# Reshaping a minibinder against a Hungatella signaling protein

The target is a signaling protein from Hungatella, possibly a single domain of it, and the binder is a 92-residue, three-helix miniprotein. All structures and effects on binding here are computed, and none has been tested experimentally.

Target sequence: MIKITNQANLKFQMMSDNLQVGILKCRIDEYLSIEEMNDGFVQLSGYTAEDMEHCFKNRLSACIYEEDLSVFQSLQAGIAQGKIYATAEYRITGKDTEIRWYRLLALTQFDDTGKPSSAIGIIFNIDDGCDYIQGYLIGKPVPPDQFKR

Starting binder: MEKKKRRRLMREIRPLIRMLSRFNEASDEDLTPEELKKLLEEAIRGLRKLRRVLRRIAKRDPDDPDQELMAKLFNFASNIESALKILLAFLQ

Here is the predicted structure of the unmutated complex.
């Protein structure tokens, strides 16, 4: 069950009103299964908590564009090994079928014994910025299949 | 000249590119919470400076054909700054 609100996590609640940024709390499993998400993730991806449960079994990995799954898996492996911080860029296929670039910033949460217990994911869209920066300096990694307006 | 303005814009965004590279490199390192906090704080300050520079350049020539590019870069920097502030709050 994905929870949008968590009264025990005031920091997450106070920040969940930022609609330009997706905030996720995930289990540390191979899929980074979503336990909590803010409205910002819904606005970015189009997927509600109900969509994630019914279409993707709450698995963040299931939203990842097929060719970028290995990048996501490398990030997950670092979190599972106890890295405090990991980041990656990859594409997500939104509910509107549009493929957009995102950056994930992941912060590992540790339990009282020092073992990784969950991950906080901060996701934001990088299409416009990434396209222009990479196009001028290093070239585009993979252009979208069609132009956007 | 458009090429001269484009070169100046690229020079002004180079600190952002270096900061993104440092975040990628930091992902491969065993950072302490204090080291990560310092990195986030430095990046947030740099992004605020970049947004001010972009606003100043855009204001100087409202009819510049790069206005949309500068607005996109401004929004990009704003989104990153917001994300880093949230990450910093969870780190504390």
């Amino acid at each position: 069950m994905i929870k949008i609100t968590n009264q025990a996590n005031l920091k997450f609640q106070m920040m969940s009103d930022n609609l330009q940024v997706g905030i996720l709390k995930c289990r540390i499993d191979e899929y980074l299964s979503i336990e909590e998400m803010n409205d910002g993730f819904v606005q970015l991806s189009g997927y509600t908590a109900e969509d994630m449960e019914h279409c993707f079994k709450n698995r963040l990995s299931a939203c990842i564009y097929e060719e970028d799954l290995s990048v996501f898996q490398s990030l997950q492996a670092g979190i599972a090994q106890g890295k405090i911080y990991a980041t990656a860029e990859y594409r997500i296929t939104g509910k509107d079928t549009e493929i957009r670039w995102y950056r994930l910033l992941a912060l590992t949460q540790f339990d009282d014994t020092g073992k990784p217990s969950s991950a906080i994911g901060i996701i934001f869209n990088i299409d416009d910025g990434c396209d222009y920066i990479q196009g001028y300096l290093i070239g585009k990694p993979v252009p979208p299949d069609q132009f956007k307006r | 000249m458009e090429k001269k303005k484009r070169r100046r814009l690229m020079r002004e965004i180079r600190p952002l590119i270096r900061m993104l590279s440092r975040f990628n490199e930091a992902s491969d390192e065993d950072l302490t919470p204090e080291e990560l906090k310092k990195l986030l704080e430095e990046a947030i300050r740099g992004l605020r400076k970049l947004r001010r520079v972009l606003r100043r350049i855009a204001k100087r020539d409202p009819d510049d054909p790069d206005q949309e590019l500068m607005a996109k870069l401004f929004n990009f920097a704003s989104n990153i700054e917001s994300a880093l502030k949230i990450l910093l709050a969870f780190l504390q």

The binder's third helix lies across the target's strands. Its Ile80 and Ala83 meet the target's Phe124, while its Ile86, Leu87 and Phe90 cover a largely hydrophobic patch that includes the target's Ile23, Leu105 and Ile120. Earlier in that helix, Leu69 through Phe76 rest against a long target loop. The binder's Phe23, Ala26 and Leu36 gather around the target's Tyr85.

Each step mutates the running best binder and is compared with it.

## Step 1: Ile17Leu, Ser27Ala and Ile86Leu

How do these mutations alter the way the binder recognises the target?

Result: Predicted recognition is essentially unchanged, and the starting design stays.

Position 17 moves from grazing the target's Leu137 to resting on its Ile133 and Tyr136. Ala27 keeps a backbone hydrogen bond to the target's Lys83 but loses serine's bond to Thr87. Leu86 trades the target's Ile122 for Phe12. Gains and losses may cancel.

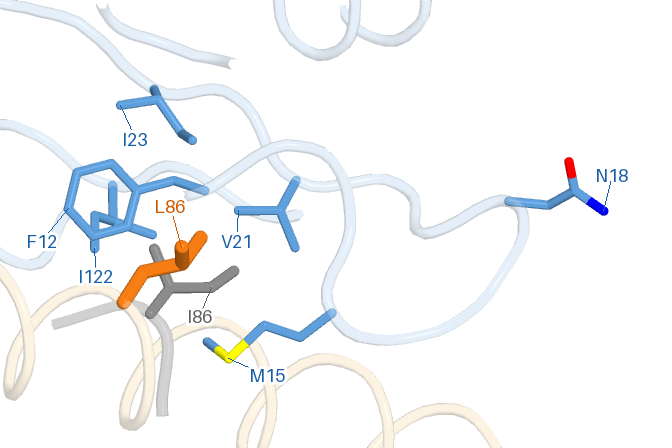
Ile86Leu near the target's Phe12, Met15 and Ile23, with the old side chain gray, the new one orange and target residues blue. Only one of the repeated predictions is pictured each time, with dashes for its possible hydrogen bonds; a bond that most other predictions lack is treated as absent in the text.

## Step 2: Leu36Val, Lys72Glu and Ala83Val

What do these mutations do to affinity?

Result: Predicted affinity falls sharply.

The variant has no reliable placement, so only the old contacts offer clues. Valine shortens the reach toward the target's Tyr85, Glu72 puts an acid where lysine lay against the target's Asp128, and Val83 may crowd the target's Phe124.

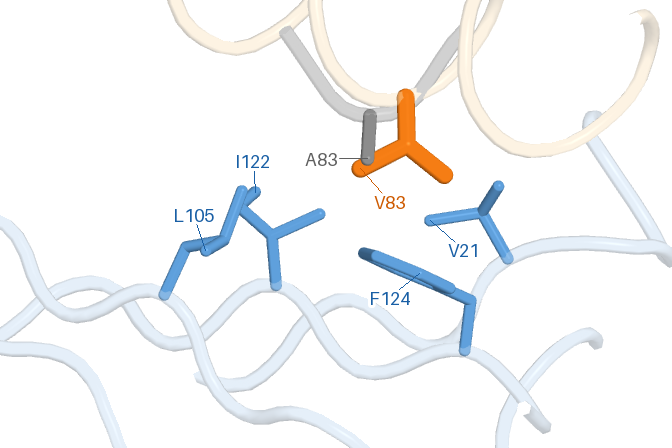
Ala83Val overlaid on the earlier pose, near the target's Ile122 and Phe124.

## Step 3: Leu36Asn, Lys72Val and Ala83Leu

Is this combination neutral for binding?

Result: No, it is predicted to be highly detrimental.

Again the binder finds no dependable position. Both attempts at these sites remove Leu36 from the target's Tyr85, take Lys72 from its Asp128 and enlarge Ala83 beside its Phe124. Any of these could be responsible.

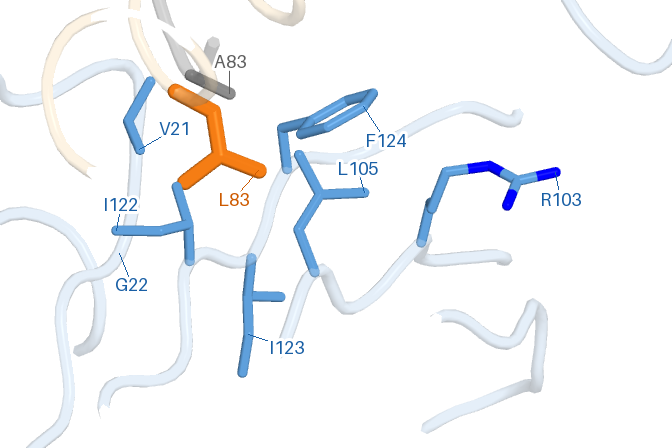
Ala83Leu overlaid on the earlier pose, near the target's Leu105, Ile122 and Phe124.

## Step 4: Asn24Val and Glu29Gln

Would this pair tighten or loosen the grip on the target?

Result: Likely neither, by prediction, so the pair is not kept.

Asn24, in the first helix, hydrogen-bonds to the target's Arg103, whereas valine only leans on it. Gln29, in the following loop, begins to brush the target's Lys83. The binder shifts and its Phe23 gains a backbone hydrogen bond to the target's Tyr85, perhaps compensating.

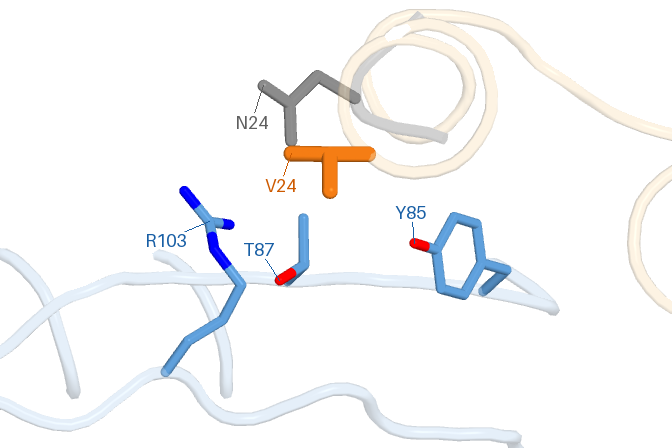
Asn24Val near the target's Tyr85, Thr87 and Arg103.

## Step 5: Ile80Met and Ile86Leu

How does recognition respond to these mutations?

Result: Predicted recognition worsens.

Met80 still meets the target's Phe124, while Leu86 again gives up its Ile122. Leu86 was tolerated in step 1, which casts suspicion on the more flexible methionine, though neither mutation is tested alone.

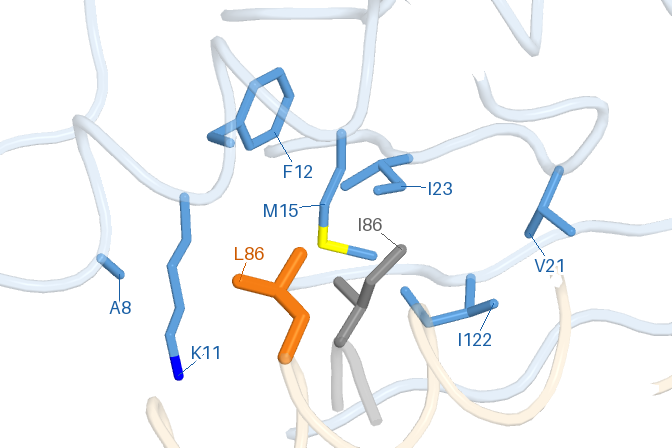
Ile86Leu near the target's Met15, Ile23 and Ile122.

## Step 6: Phe23His and Ile86Arg

What is the effect of this pair on affinity?

Result: Modeled affinity drops steeply.

No convincing complex emerges. Histidine offers the target's Tyr85 a smaller, more polar ring. Arginine brings a charge to the target's Met15, Ile23 and Ile122, a greasy cluster that probably cannot repay the cost of stripping away its water.

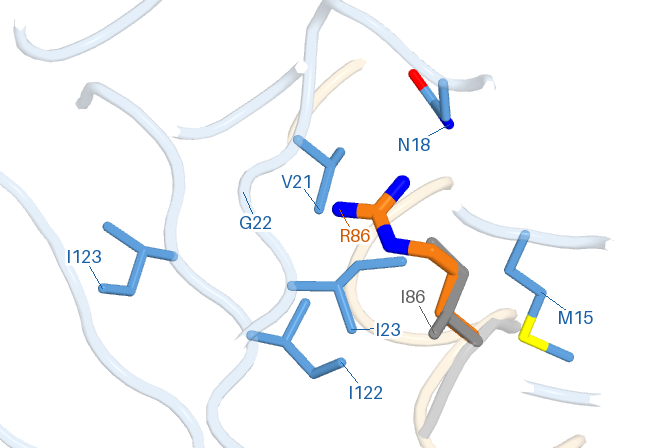
Ile86Arg overlaid on the earlier pose, near the target's Met15, Ile23 and Ile122.

## Step 7: Leu16Phe, Phe23Ile and Phe76Asp

Are these changes neutral as far as binding goes?

Result: No, the predicted damage is large.

The variant cannot be placed with confidence. Leu16 only skimmed the target's Ile133, but Phe23 lay on its Tyr85, and Phe76 covered its Ile126, Gly129 and Ile133. Aspartate at 76 is short and may be repelled by the target's nearby Asp128.

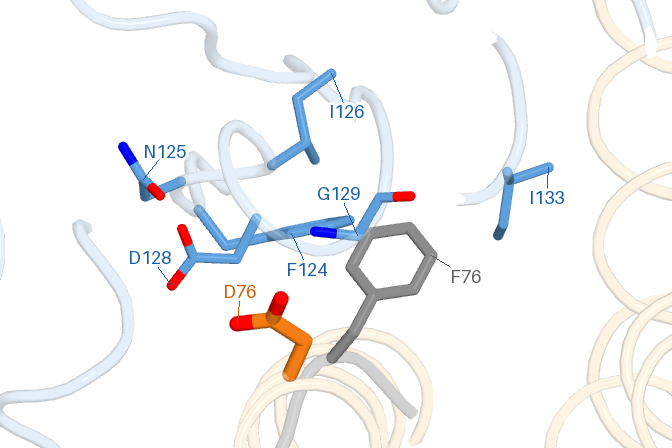
Phe76Asp overlaid on the earlier pose, near the target's Ile126, Asp128 and Ile133.

## Step 8: Phe76Ile and Phe90Glu

Would these mutations tighten or loosen the grip?

Result: They are predicted to loosen it greatly.

Both rings leave the third helix, and the binding position becomes uncertain. Isoleucine may fall short of the target loop that Phe76 reached, and glutamate seems a poor substitute for Phe90 against the target's nonpolar Phe12 and Ile120.

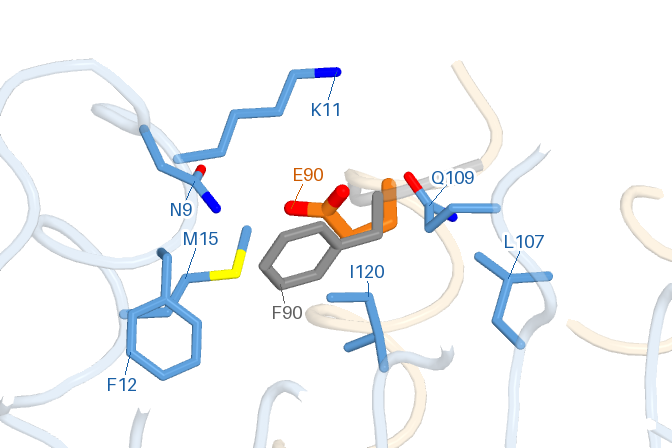
Phe90Glu overlaid on the earlier pose, near the target's Lys11, Phe12 and Ile120.

## Step 9: Met10Tyr, Ala26Leu and Phe90Leu

How do these substitutions alter recognition?

Result: Predicted recognition becomes much worse.

Tyr10 keeps methionine's target partners, Tyr136 and Leu137. Leu90 leaves the target's Lys11 and Phe12 for Leu107 and Gln109, retaining Ile120. As the binder shifts, Leu26 bonds to the target's Tyr85 through its backbone, but Phe23 loses that tyrosine and Ser27 loses its hydrogen bonds. The new contacts apparently cannot replace the old.

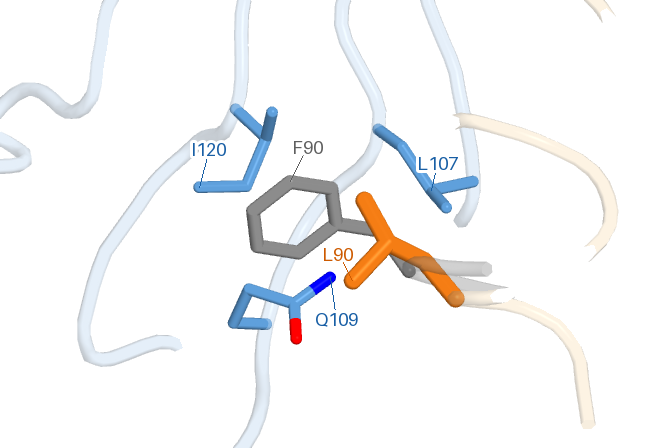
Phe90Leu, with the old binder overlaid on the new pose, near the target's Leu107, Gln109 and Ile120.

## Step 10: Phe23Arg and Leu69Met

What happens to affinity with this pair?

Result: There is no discernible predicted effect, and the running best stands.

In a shifted pose, position 23 exchanges the target's Tyr85 for a salt bridge with its Glu89. Met69 keeps the target's Tyr132 but loses Tyr136. A ring at 23 thus seems dispensable when the replacement finds another partner.

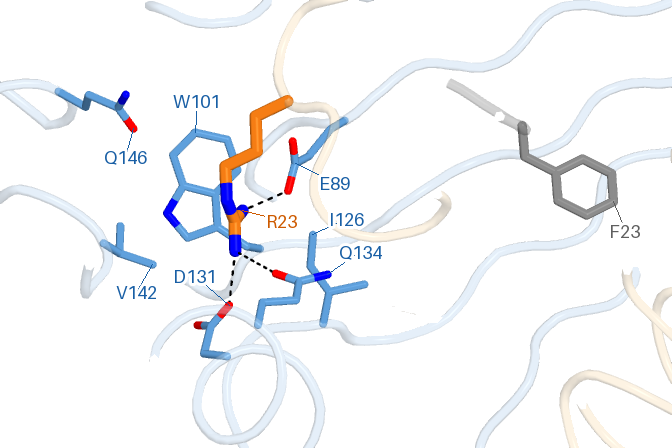
Phe23Arg, with the old binder overlaid on the new pose, near the target's Glu89 and Trp101.

## Step 11: Pro33Leu, Leu87Tyr and Gln92Met

Is this set neutral for binding?

Result: No, it is predicted to be detrimental.

Leu33 only grazes the target's Ile84, where proline sat firmly, and position 92 still has no lasting partner. Tyr87 hydrogen-bonds to the backbone of the target's Ala106 but gives up its Tyr85 and Leu107. The binder moves, pulling Phe23 and Ala26 off Tyr85 too, which may outweigh the new bond.

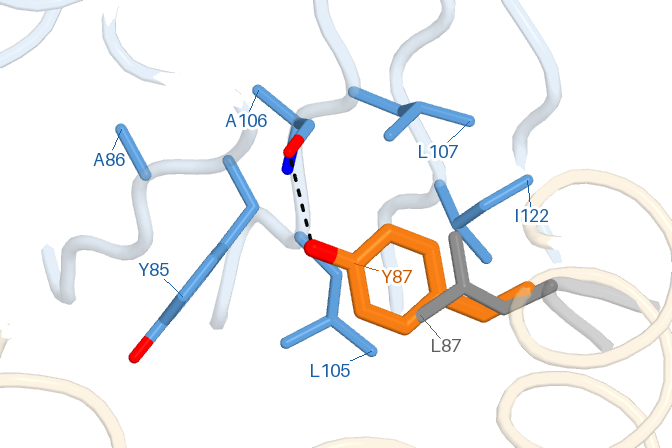
Leu87Tyr near the target's Leu105, Ala106 and Ile122.

## Step 12: Arg6Phe, Leu36Asp and Leu87Lys

Would these changes tighten or loosen the grip?

Result: The modeled grip becomes far looser.

No trustworthy arrangement is found. Arg6 lay on the target's Tyr136, but the likelier trouble is charging both leucines that flanked the target's Tyr85. Lys87 would also face the target's hydrophobic Leu105 and Leu107.

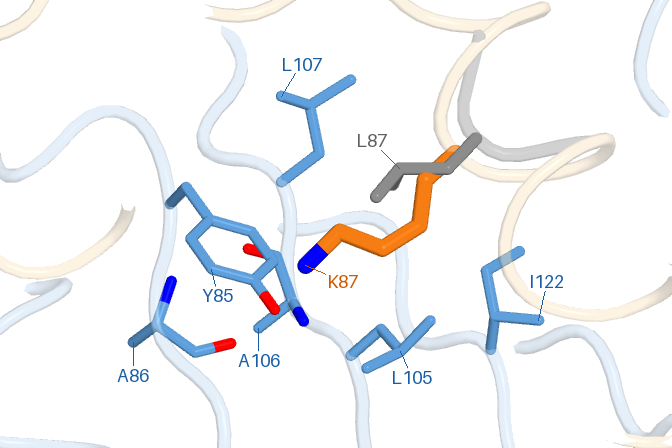
Leu87Lys overlaid on the earlier pose, near the target's Tyr85, Leu105 and Leu107.

## Step 13: Leu69Ala and Ile86Met

How does this pair alter recognition?

Result: Predicted recognition deteriorates badly.

The binder has no well-defined position. Alanine removes most of the side chain that touched the target's Tyr132 and Tyr136, and methionine may fit the target's Ile23 and Ile122 less well than a branched residue. Hydrophobicity alone appears insufficient.

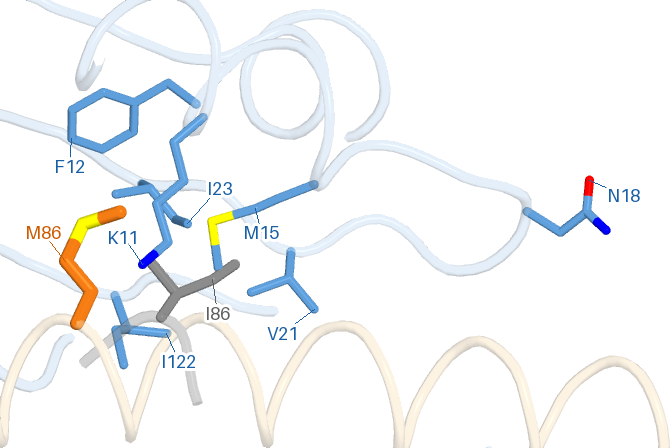
Ile86Met near the target's Met15, Ile23 and Ile122.

## Step 14: Asn75Arg, Phe76Arg and Asn79Lys

What do these mutations do to affinity?

Result: Predicted affinity increases, and this variant becomes the running best.

Arg76 retains phenylalanine's contact with the target's Ile126, adds a hydrogen bond to that residue's backbone and forms a salt bridge with the target's Asp128. Where Asn79 only brushed the surface, Lys79 rests on the target's Gln20 and bonds to its Asn125 backbone. Arg75, at a previously unengaged position, just reaches Gln20.

The pose shifts, costing the binder's Asn24 and Ser27 a hydrogen bond each. Long, positive side chains plausibly suit this loop's acid and backbone oxygens, which aspartate or isoleucine at 76 could not engage in the same way. The credit belongs to the set.

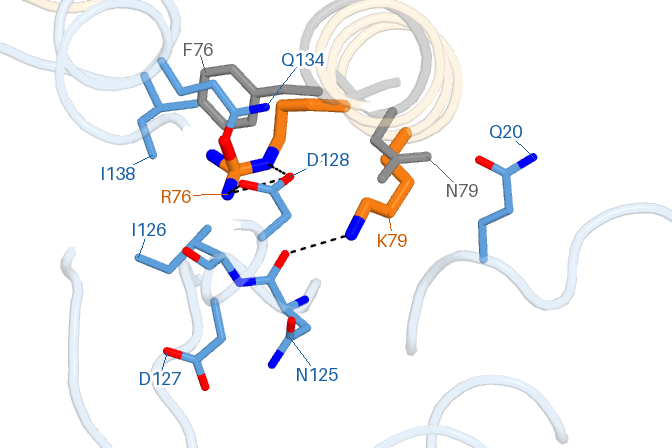
Phe76Arg and Asn79Lys near the target's Gln20, Asn125, Ile126 and Asp128.

## Step 15: Leu20His, Lys72Arg and Ile86Asn

Are these substitutions neutral for binding?

Result: No, they are predicted to be very harmful.

The variant lacks a credible placement. The binder's Leu20 and Lys72 made only glancing contacts, whereas Ile86 sat on the target's Ile23 and Ile122. A polar amide on that nonpolar patch is the leading suspect.

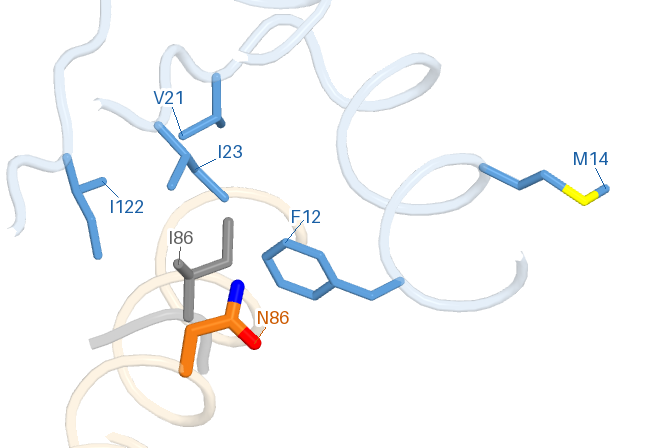
Ile86Asn near the target's Val21, Ile23 and Ile122.

## Step 16: Lys5Arg and Asp28Met

Would this pair tighten or loosen the grip?

Result: It is predicted to tighten it, and both mutations join the running best.

Position 5 has no steady target contact before or after. In the binder's loop, Asp28 only skimmed the target's Lys83. Met28 settles against the target's Gly78, Lys83 and Ala86 and pairs backbones with its Tyr85. The binder's Asp30 now forms a salt bridge with Lys83, and Ser27 regains its bond to the target's Thr87. Methionine probably anchors the loop, though it is not tested alone.

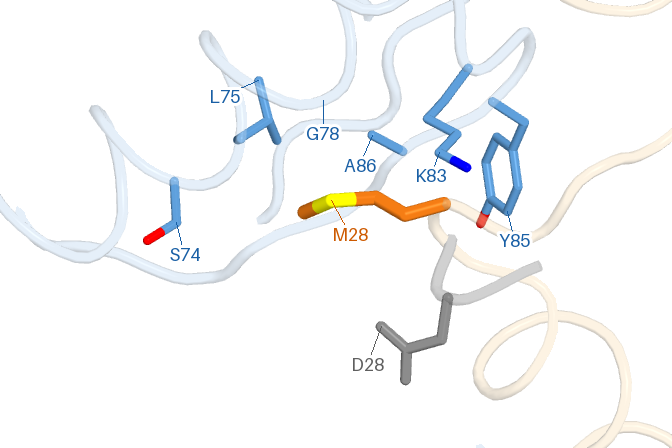
Asp28Met, with the old binder overlaid on the new pose, near the target's Gly78, Lys83, Tyr85 and Ala86.

## Step 17: Ala58Phe and Leu87Met

How do these mutations alter recognition?

Result: Predicted recognition is about the same, so neither is kept.

Position 58, in the second helix, stays out of the interface. Met87 keeps leucine's target partners, Tyr85, Leu105 and Ile122, and adds Leu107, while the binder's Met28 slips off the target's Lys83. A flexible hydrophobic residue seems acceptable at 87.

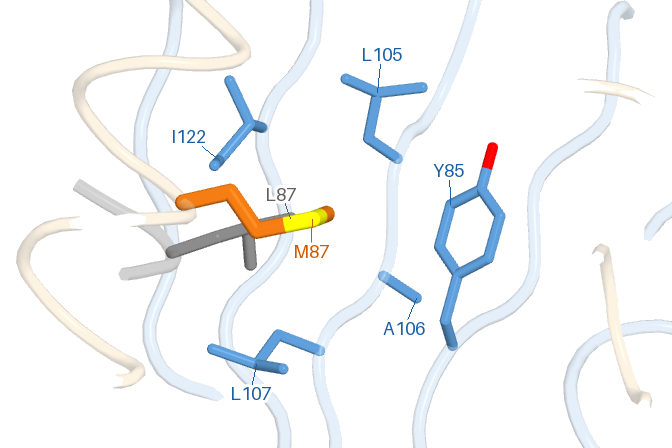
Leu87Met near the target's Tyr85, Leu105, Leu107 and Ile122.

## The resulting design

The best design overall comes from step 16. It carries Lys5Arg, Asp28Met, Asn75Arg, Phe76Arg and Asn79Lys, has a confidently modeled interface and is predicted to bind better than the start.

Final binder: MEKKRRRRLMREIRPLIRMLSRFNEASMEDLTPEELKKLLEEAIRGLRKLRRVLRRIAKRDPDDPDQELMAKLFRRASKIESALKILLAFLQ

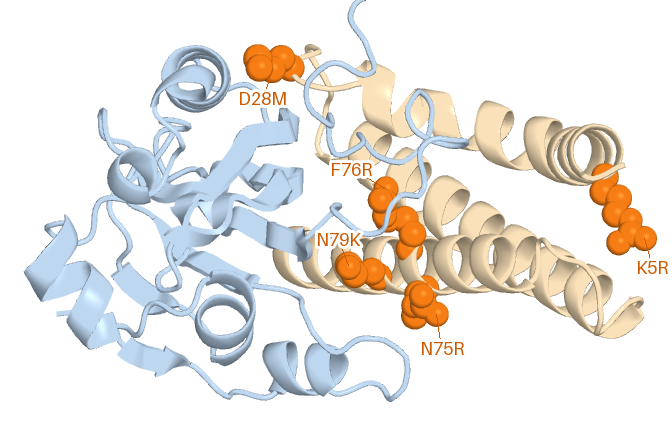
The final complex, with the target pale blue, the binder pale orange and side chains that differ from the start as orange spheres.

## What this target wants

The predictions favor a hydrophobic third-helix face against the target's strands: Ile80 and a small Ala83 at the target's Phe124, isoleucine at 86, leucine or methionine at 87, and phenylalanine at 90. They also favor keeping the binder's Leu36 on the target's Tyr85 and a sizeable nonpolar residue at 69 on its Tyr132.

At the edges, they favor long, positive side chains at binder positions 76 and 79, reaching the target's Asp128 and neighboring backbone. They also favor methionine at 28, with the binder's loop bonded alongside the target's Tyr85.

The changes to avoid are charged or polar residues at binder positions 36, 86, 87 and 90, acids near the target's Asp128, and extra bulk at 83. Because the mutations came in groups, each of these preferences remains an inference.